Minibinder against a Bacteroidota glutamyl-tRNA amidotransferase: mutant series

The binder covered a patch of the target, glutamyl-tRNA amidotransferase from Bacteroidota, built mostly from helices. One part was a greasy strip flanked by charged side chains, running into a short polar loop. A second part, further along, mixed small and greasy side chains with an aromatic ring and more charge. The binder was a 72-residue minibinder with two helices, and both lay against this patch. Binding effects and structures here were estimated by computer modeling, and no experiment has yet tested them.

Target: MVVSIVNQIPIDLKNAMLAKDKVKLAALRAIKSAFLLESTRDGSKSEISDELAQQIISKLHKQRMDAYKIYVDQNRKDLADEEIQQAEILEKYLPKQLSETEIKKELESIIGEVGASTMADIGKVMGKAMASLKGKADGSLISKLVKELLS
Starting design: SAAYRAFLRQFREFLRRVLEALRRLARRAADDDDDDDDDDDDDDLDEIAELQYYAADQMKRYREYRAALFQQ

Folding the sequences together gives this model.
Amino acid sequence: MVVSIVNQIPIDLKNAMLAKDKVKLAALRAIKSAFLLESTRDGSKSEISDELAQQIISKLHKQRMDAYKIYVDQNRKDLADEEIQQAEILEKYLPKQLSETEIKKELESIIGEVGASTMADIGKVMGKAMASLKGKADGSLISKLVKELLS
Amino acid sequence: SAAYRAFLRQFREFLRRVLEALRRLARRAADDDDDDDDDDDDDDLDEIAELQYYAADQMKRYREYRAALFQQ
């Protein structure tokens, strides 16, 4: 039987404690706490679906990546390394993230599939692109690349 | 800067949500029910402690992020 993300987190947290894996512990505890905070929004702790769990984890991942970029720009490698290592742990629970090249290739396929050629078609392309690439790519990057490809 | 102001708004919203959640959990733990077996009280206290840890951790991350942003 496949274990839901919400039920897998305590298991993975226990295993990280036994392995004394500090980076994994930090990432998993952040997930556990974020789930708890979300469940208190409406008083139902048992209602976090895998879809919602992935949305929460994706937000945590973006926070790590945004911080990573700042720490790299500020030459704070010590802080940057911590952020990227935690981000990599979080990715275990998310769909594989696509590179910009891979995203462009998929968008070109979608544009060809729907017959799009101009910015008038952007709504049609974006609808399909967001559905196809959900969780695999940043929505703002998708939007930027679609605009580049249709212009 | 607009990026810093957006970050600050998000952090303030996070704190508001955590404080509201802590208040709800504290109210649940203090709920006086005559047939109470105390098992839920232990879980609520553990959840309160976990959210307090989470708030402290996020404040630490906020301070580090702000310090790095303004190091120049």
């Amino acid at each position: 039987m496949v274990v839901s993300i919400v039920n897998q987190i305590p298991i993975d947290l226990k295993n990280a404690m036994l392995a004394k894996d500090k980076v994994k512990l930090a990432a998993l505890r952040a997930i556990k706490s974020a789930f708890l905070l979300e469940s208190t929004r409406d008083g139902s702790k048992s209602e976090i679906s895998d879809e919602l769990a992935q949305q929460i984890i994706s937000k945590l991942h973006k926070q790590r990546m945004d911080a990573y970029k700042i720490y790299v720009d500020q030459n704070r490698k010590d802080l940057a390394d911590e952020e990227i290592q935690q981000a990599e742990i979080l990715e275990k629970y998310l769909p594989k993230q696509l590179s910009e090249t891979e995203i462009k290739k998929e968008l070109e396929s979608i544009i060809g599939e729907v017959g799009a050629s101009t910015m008038a078609d952007i709504g049609k392309v974006m609808g399909k692109a967001m559905a196809s690439l959900k969780g695999k790519a940043d929505g703002s990057l998708i939007s930027k690349l679609v605009k580049e490809l249709l212009s | 800067s607009a990026a810093y102001r957006a970050f600050l708004r998000q952090f303030r919203e996070f704190l508001r949500r955590v404080l509201e959640a802590l208040r709800r959990l504290a109210r649940r733990a203090a709920d006086d029910d005559d047939d109470d077996d105390d098992d839920d009280d232990d879980d609520d206290l553990d959840e309160i402690a976990e959210l307090q840890y989470y708030a402290a951790d996020q404040m630490k991350r906020y301070r580090e992020y702000r310090a790095a942003l303004f190091q120049q």

In the starting model, helix 1 of the binder set Phe14, Arg17 and Val18 against target Leu37, with Arg24 and Leu25 near target Thr40. Helix 2 placed Glu50 by target Arg29 and Ser33, Tyr54 on Ser33 and Ala34, and Tyr65, Ala68 and Leu69 around Ile70 and Tyr71. Each mutant was built from the working design of the moment, and replaced it only if predicted to bind better.

Mutant 1 carried the mutation A21T in helix 1. The predicted effect of A21T was weaker binding, so the starting design remained the working design. Ala21 had only grazed target Leu37 and Thr40, while Thr21 rested properly on Leu37. Elsewhere, binder Glu50 lost its contact with target Leu36, and Tyr54 exchanged Ala34 for Ala30. These gains and losses roughly balanced, so the contacts did not explain the result.

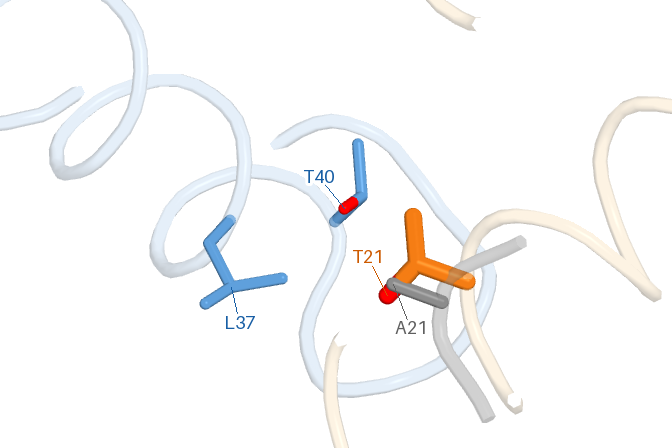
Close-up of A21T beside target Leu37 and Thr40, with the old side chain gray, the new one orange and the target blue. The close-ups each come from a single predicted structure, whose polar contacts are dashed; the discussion ignores those that don't recur across predictions.

Mutant 2 combined R17E and R28I in helix 1 with Y53Q in helix 2. Together they were expected to weaken the complex, and the working design was kept. Arg17 had lain on target Leu37 and paired with Glu38, Arg28 had sat near the like-charged Lys45, and Tyr53 had covered Arg29. The model gave no reliable placement for the replacements. Glu17 would probably have repelled Glu38, but the three mutations could not be separated.

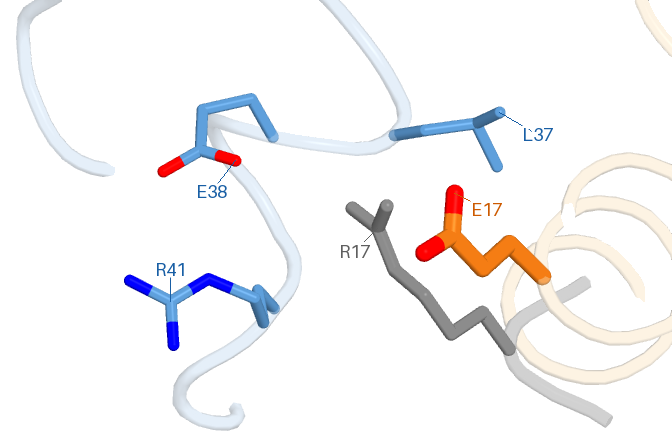
Close-up of R17E near target Leu37, Glu38 and Arg41.

Mutant 3 combined R24V in helix 1 with E64L and A68H in helix 2. For binding to the target, the set was predicted to be beneficial, and it became the working design. Arg24 had hydrogen-bonded to the backbone of target Thr40 and Arg41; Val24 merely touched Thr40. Glu64 had brushed Tyr71 and Leu79, whereas Leu64 settled on Ala67, Ile70 and Tyr71. Position 68 moved from Tyr71 to Ile70. Greasy Leu64 probably suited its greasy neighbors better than a charge did, though the mutations were not tested singly.

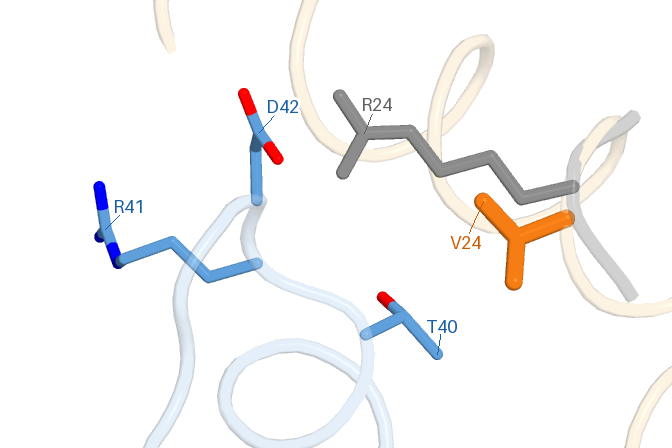
Close-up of R24V near target Thr40, Arg41 and Asp42.

Mutant 4 combined A21S with L64D and Y65L. The predicted effect was weaker binding, and the working design stood. Ser21 hydrogen-bonded to target Thr40, which Ala21 had only packed against. Asp64 kept little more than a graze of Tyr71, giving up Ala67 and Ile70, while Leu65 gained Ala67 and Tyr71. A charged Asp probably suited those greasy surroundings poorly, but its share of the loss was not isolated.

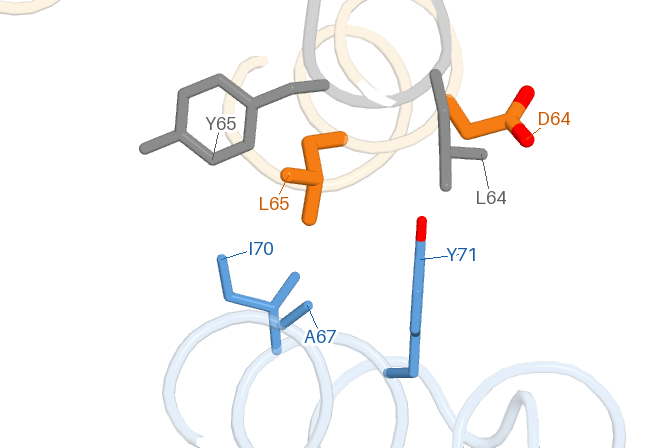
Close-up of L64D and Y65L near target Ala67, Ile70 and Tyr71, with the old binder laid onto the new pose.

Mutant 5 carried A21T again, now in the newer background. A21T was expected to weaken the complex with the target, and was not carried forward. Thr21 touched both Leu37 and Thr40 of the target and added a hydrogen bond to Thr40. Meanwhile, binder Val24 and Leu25 lost their contacts with Thr40, and Glu50 lost its hydrogen bond to Ser33. The bulkier side chain may have disturbed its neighbors, at a cost its own contacts did not repay.

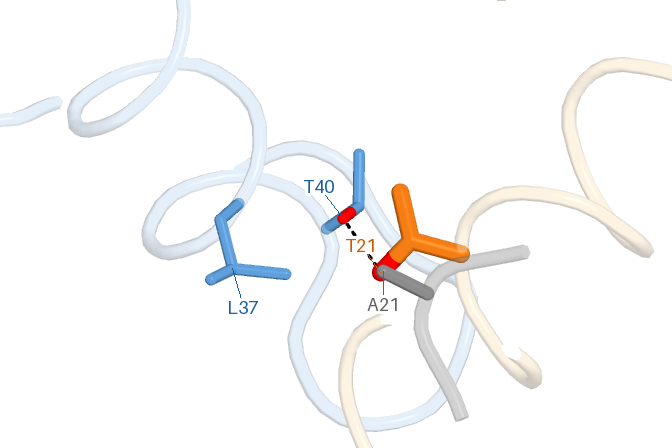
Close-up of A21T near target Leu37 and Thr40.

Mutant 6 combined V18D in helix 1 with E50R and K60R in helix 2. For binding to the target, the combination was predicted to be detrimental, leaving the working design in place. Asp18 still touched target Leu37. Glu50 had formed a salt bridge with Arg29 and a hydrogen bond to Ser33; Arg50 lost both and sat near the like-charged Lys32. Arg60, in contrast, gained a hydrogen bond to Tyr71 and a salt bridge with Glu83. Reversing the charge at position 50 was a plausible cause, though not a proven one.

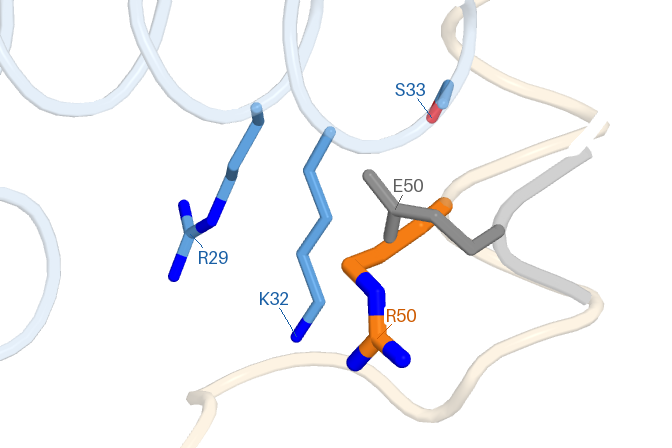
Close-up of E50R near target Arg29, Lys32 and Ser33.

Mutant 7 combined Y53Q, L64D and Y65L, all in helix 2. Binding was predicted to get weaker, so the working design did not change. Tyr53 had covered target Arg29, but Gln53 held no lasting contact. Asp64 again kept only a slight touch on Tyr71, while Leu65 reached Ala67, Ile70 and Tyr71. The binder's Glu50 also lost its salt bridge with Arg29. The gains at position 65 evidently did not offset the combined losses, whose individual weights stayed unknown.

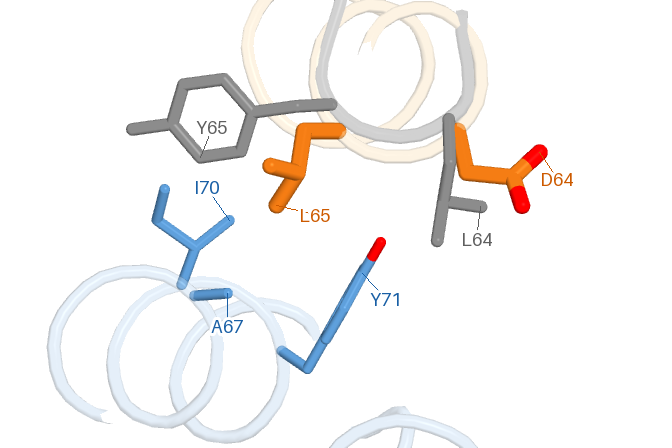
Close-up of L64D and Y65L near target Ala67, Ile70 and Tyr71, with the old binder laid onto the new pose.

Mutant 8 combined Y54F, K60G and L64E in helix 2. The trio was expected to weaken the complex with the target, and was set aside. Phe54 kept every packing contact of Tyr54, on target Ala30, Ser33, Ala34 and Leu60. Gly60 lost Lys60's light touch on Tyr71. Glu64 gave up Ala67 and Ile70, keeping only a graze of Tyr71. A charge among greasy residues was again the likeliest problem, but the other two mutations could have contributed.

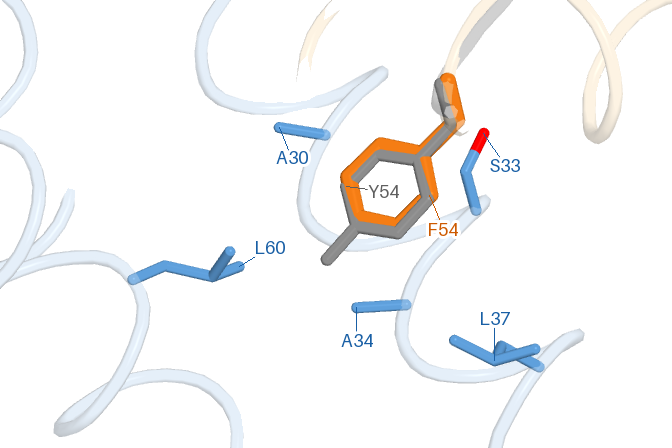
Close-up of Y54F near target Ala30, Ser33, Ala34, Leu37 and Leu60.

Mutant 9 combined R17E in helix 1 with E47L and H68V in helix 2. For binding to the target, the set was predicted to be strongly detrimental, and the working design was retained. Arg17 had packed on target Leu37 and Arg41 and hydrogen-bonded to the backbone of Leu37. Glu47 had lain on Leu36, and His68 on Ile70. The new interface was too uncertain to read. Losing Arg17 may have mattered, but the data did not divide the blame.

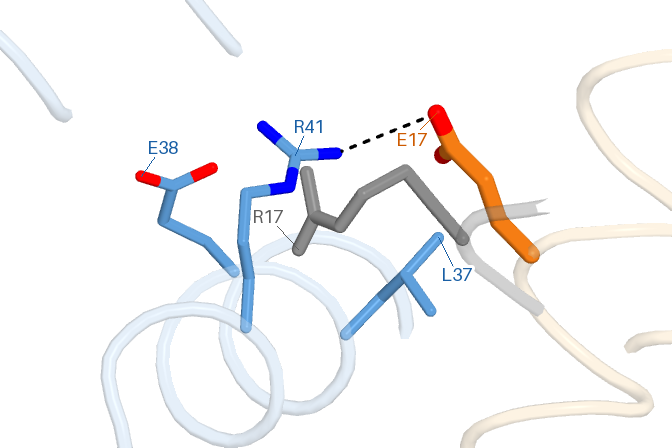
Close-up of R17E near target Leu37, Glu38 and Arg41.

Mutant 10 carried H68V alone, towards the end of helix 2. The predicted effect of H68V was weaker binding, so His68 stayed in the working design. His68 had rested on target Ile70; Val68 turned to Tyr71 and Gln74 instead. Binder Tyr65 and Leu69 gained Ile70, but Val18 lost Leu37, Leu64 lost Ala67, and Gln58 lost its hydrogen bond to Gln63. The smaller Val probably filled the space beside Ile70 less well.

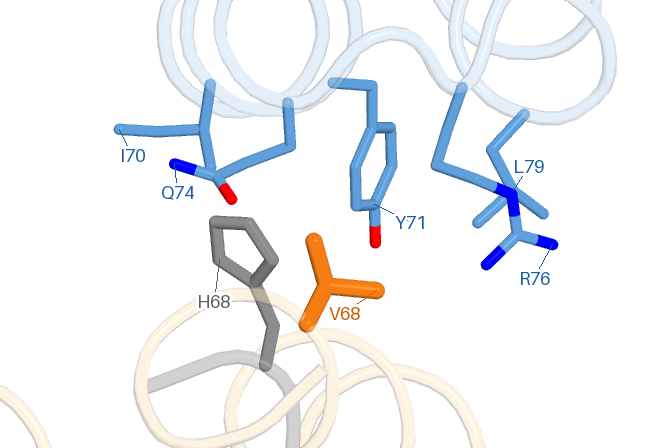
Close-up of H68V near target Ile70, Tyr71, Gln74, Arg76 and Leu79, with the old binder laid onto the new pose.

Mutant 11 combined L51A, Y53Q and R61M in helix 2. Together they were expected to weaken the complex greatly, and none was carried forward. Leu51 had packed on target Leu37, Tyr53 had covered Arg29, and Arg61 had paired with Glu83 despite lying near the like-charged Arg64. The new contacts could not be read with confidence. Met61 carried no charge to pair with Glu83, one possible cause among three.

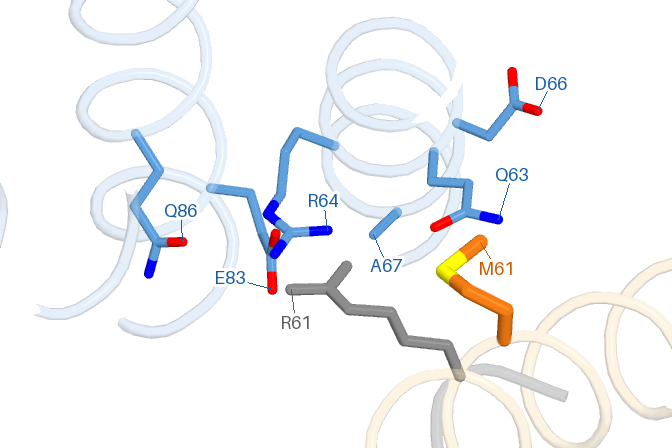
Close-up of R61M near target Gln63, Arg64, Asp66, Ala67, Glu83 and Gln86.

Mutant 12 carried F7V, near the start of helix 1. For binding to the target, F7V was predicted to be beneficial, and it entered the working design. Neither Phe7 nor Val7 held a lasting contact with the target. The one recorded change was a loss, the hydrogen bond from binder Glu50 to target Ser33. The contacts therefore offered no explanation for the predicted improvement.

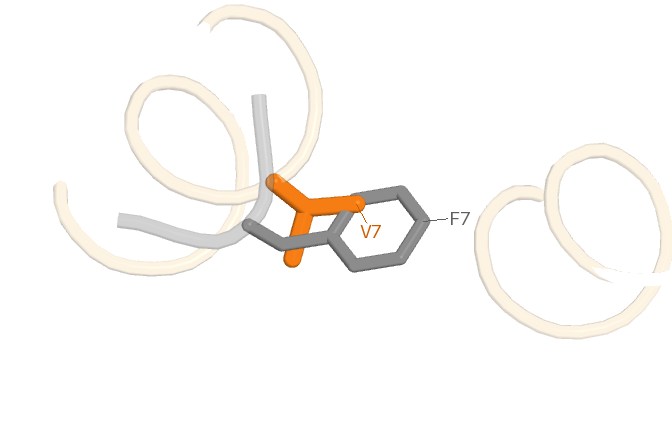
Close-up of F7V, with no target residue near enough to be drawn.

Mutant 13 combined A6R and V24T in helix 1 with R66L in helix 2. Binding was predicted to get stronger, and the mutant became the working design. Positions 6 and 66 made no lasting target contact before or after, and Thr24 gave up Val24's contact with Thr40. Elsewhere, binder Gln58 gained a hydrogen bond to target Arg64, Tyr62 one to Gln63, and Tyr65 one to the backbone of Gln63. These new polar contacts may have helped, but no single mutation could be credited.

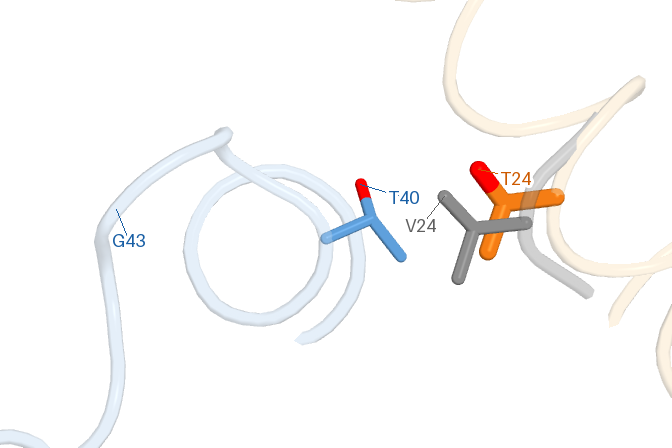
Close-up of V24T near target Thr40 and Gly43.

Mutant 14 carried H68V again, in the updated background. H68V was expected to weaken the complex with the target, and His68 was kept. Val68 once more left target Ile70 for Tyr71 and Gln74. Arg6 of the binder gained a salt bridge with Asp66, but Ala21 lost Thr40, and Tyr54 lost Ala34 and Leu60. As before, the smaller Val was probably a poorer match for Ile70.

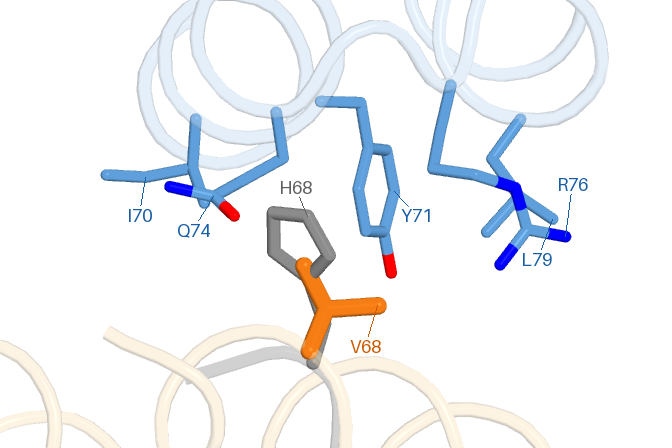
Close-up of H68V near target Ile70, Tyr71, Gln74, Arg76 and Leu79, with the old binder laid onto the new pose.

Mutant 15 combined R17E and E20R in helix 1 with H68V in helix 2. For binding to the target, the set was predicted to be detrimental, and the working design held. Glu17 paired with target Arg41, yet lost Arg17's contacts with Leu37. Arg20 hydrogen-bonded to Thr40 and to the backbone of Leu37 and Thr40, but lay near the like-charged Arg41. Val68 again missed Ile70, and the whole binder shifted. H68V alone had already looked harmful, so the two helix 1 mutations could not be judged separately.

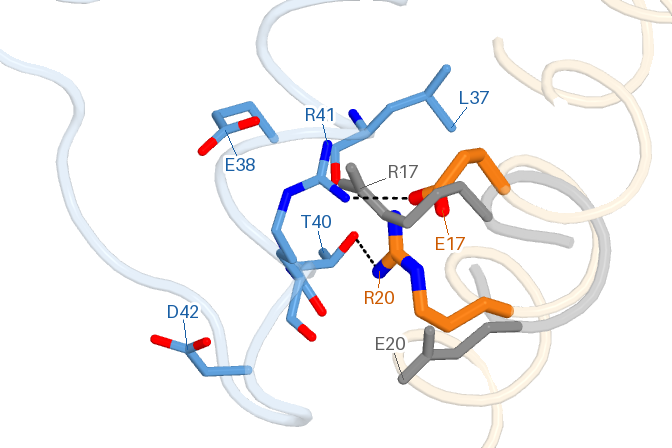
Close-up of R17E and E20R near target Leu37, Glu38, Thr40, Arg41 and Asp42.

Mutant 16 combined E20R in helix 1 with L64D and H68V in helix 2. The predicted effect was weaker binding, and the working design was unchanged. Arg20 only skimmed target Thr40, Arg41 and Gly43. Asp64 exchanged Ala67, Ile70 and Tyr71 for Leu79, and Val68 moved from Ile70 to Tyr71 and Gln74. Positions 64 and 68 had thus both left Ile70, a probable loss of greasy contact, although E20R was not isolated.

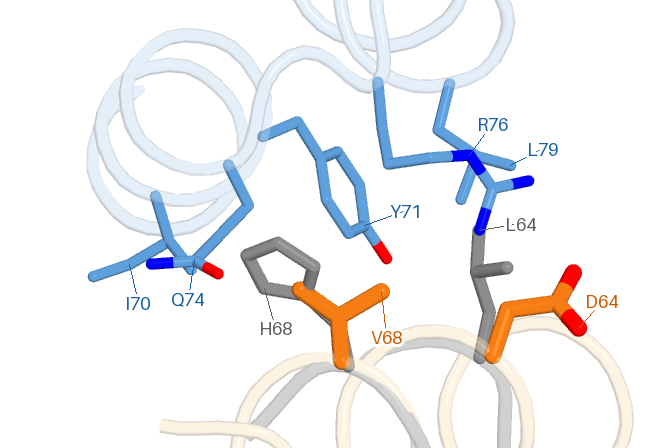
Close-up of L64D and H68V near target Ile70, Tyr71, Gln74, Arg76 and Leu79, with the old binder laid onto the new pose.

Mutant 17 carried D43E, in the acidic stretch at the start of helix 2. D43E was expected to leave the complex with the target essentially unchanged, and Asp43 was kept. Neither side chain held a lasting target contact, and both carried the same negative charge, which fits a neutral result. The hydrogen bond from binder Tyr62 to target Gln63 disappeared, without a visible penalty in the prediction.

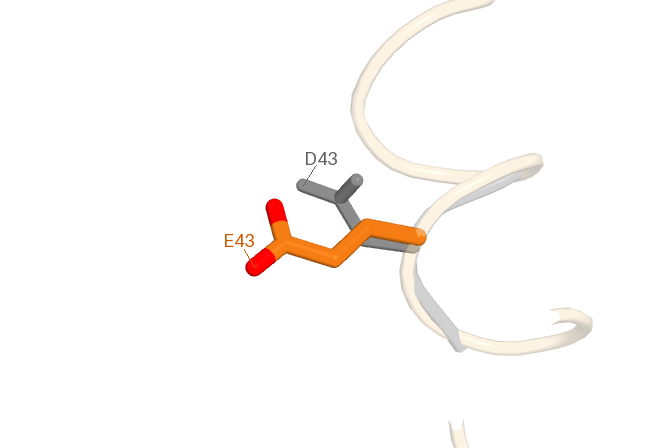
Close-up of D43E, with no target residue near enough to be drawn.

Mutant 18 combined E47L, L64D and H68V in helix 2. For binding to the target, the combination was predicted to be detrimental, and it was not adopted. Leu47 kept target Leu36 and added Lys45. Asp64 reached only Leu79, and Val68 again sat on Tyr71 and Gln74. The extra contact at position 47 did not rescue the set, probably because Ile70 had lost two of its partners.

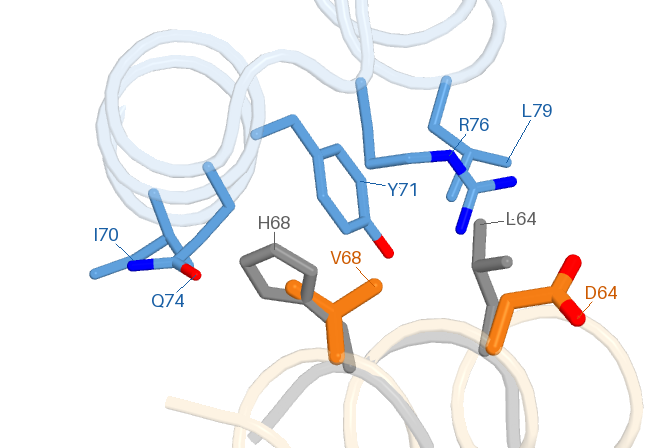
Close-up of L64D and H68V near target Ile70, Tyr71, Gln74, Arg76 and Leu79, with the old binder laid onto the new pose.

Mutant 19 carried L64F alone, in helix 2. The predicted effect of L64F was weaker binding, so Leu64 stayed. Phe64 still packed on target Ile70 and Tyr71 but lost Ala67. Binder Tyr62 and Tyr65 also lost their hydrogen bonds to Gln63. The larger aromatic ring was probably a worse fit than Leu, even though it was also greasy.

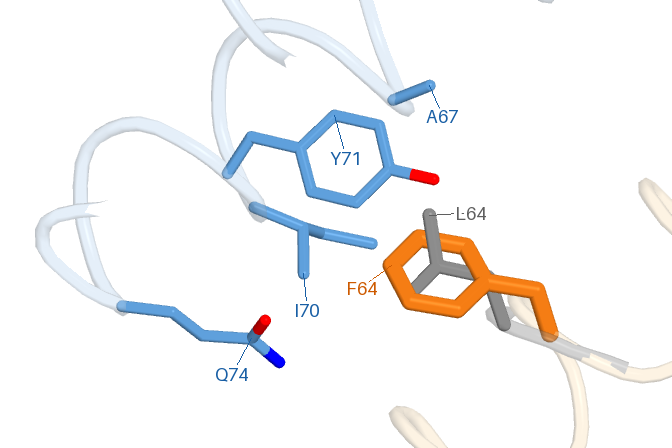
Close-up of L64F near target Ala67, Ile70, Tyr71 and Gln74.

The best design overall was mutant 13. It differed from the start by A6R, F7V, R24T, E64L, R66L and A68H, and its predicted binding was far stronger.

Final design: SAAYRRVLRQFREFLRRVLEALRTLARRAADDDDDDDDDDDDDDLDEIAELQYYAADQMKRYRLYLAHLFQQ

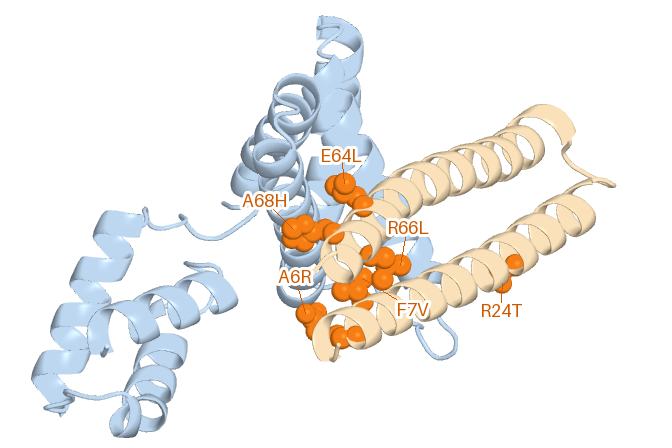
The whole final complex, with the target pale blue, the binder pale orange and the side chains that differ from the start shown as orange spheres.

The predictions favored a binder that matched both parts of the patch. Around target Ala67, Ile70 and Tyr71, position 64 called for a medium-sized greasy side chain. Leu was predicted to serve best, Phe was predicted to be worse on its own, and Asp or Glu appeared only in combinations that also ranked lower. Position 68 favored His over Val, the clearest lesson here, since H68V alone was predicted to be worse in two backgrounds.

In helix 1, position 21 favored Ala: Thr was predicted to be worse alone twice, despite added contacts, and Ser was predicted to be worse in company. Phe14 and Val18 supplied greasy cover for target Leu37. Arg17 appeared worth keeping beside Leu37 and Glu38, as every set containing R17E was predicted to be worse, though R17E was never tried alone.

In helix 2, an acid at position 50 suited target Arg29, and a positive charge at 61 suited Glu83. Tyr53 covered Arg29, and Tyr54 packed on Ala30, Ser33, Ala34 and Leu60. Replacements at these four positions were tried only in combinations, so that advice is tentative. Gln58, Tyr62 and Tyr65 added polar contacts around Gln63 and Arg64.

The main things to avoid, according to the predictions, were acids at position 64, extra bulk at 21 and loss of His68. Position 7 showed that a residue without target contact could still matter in the predictions, for reasons the contacts did not reveal.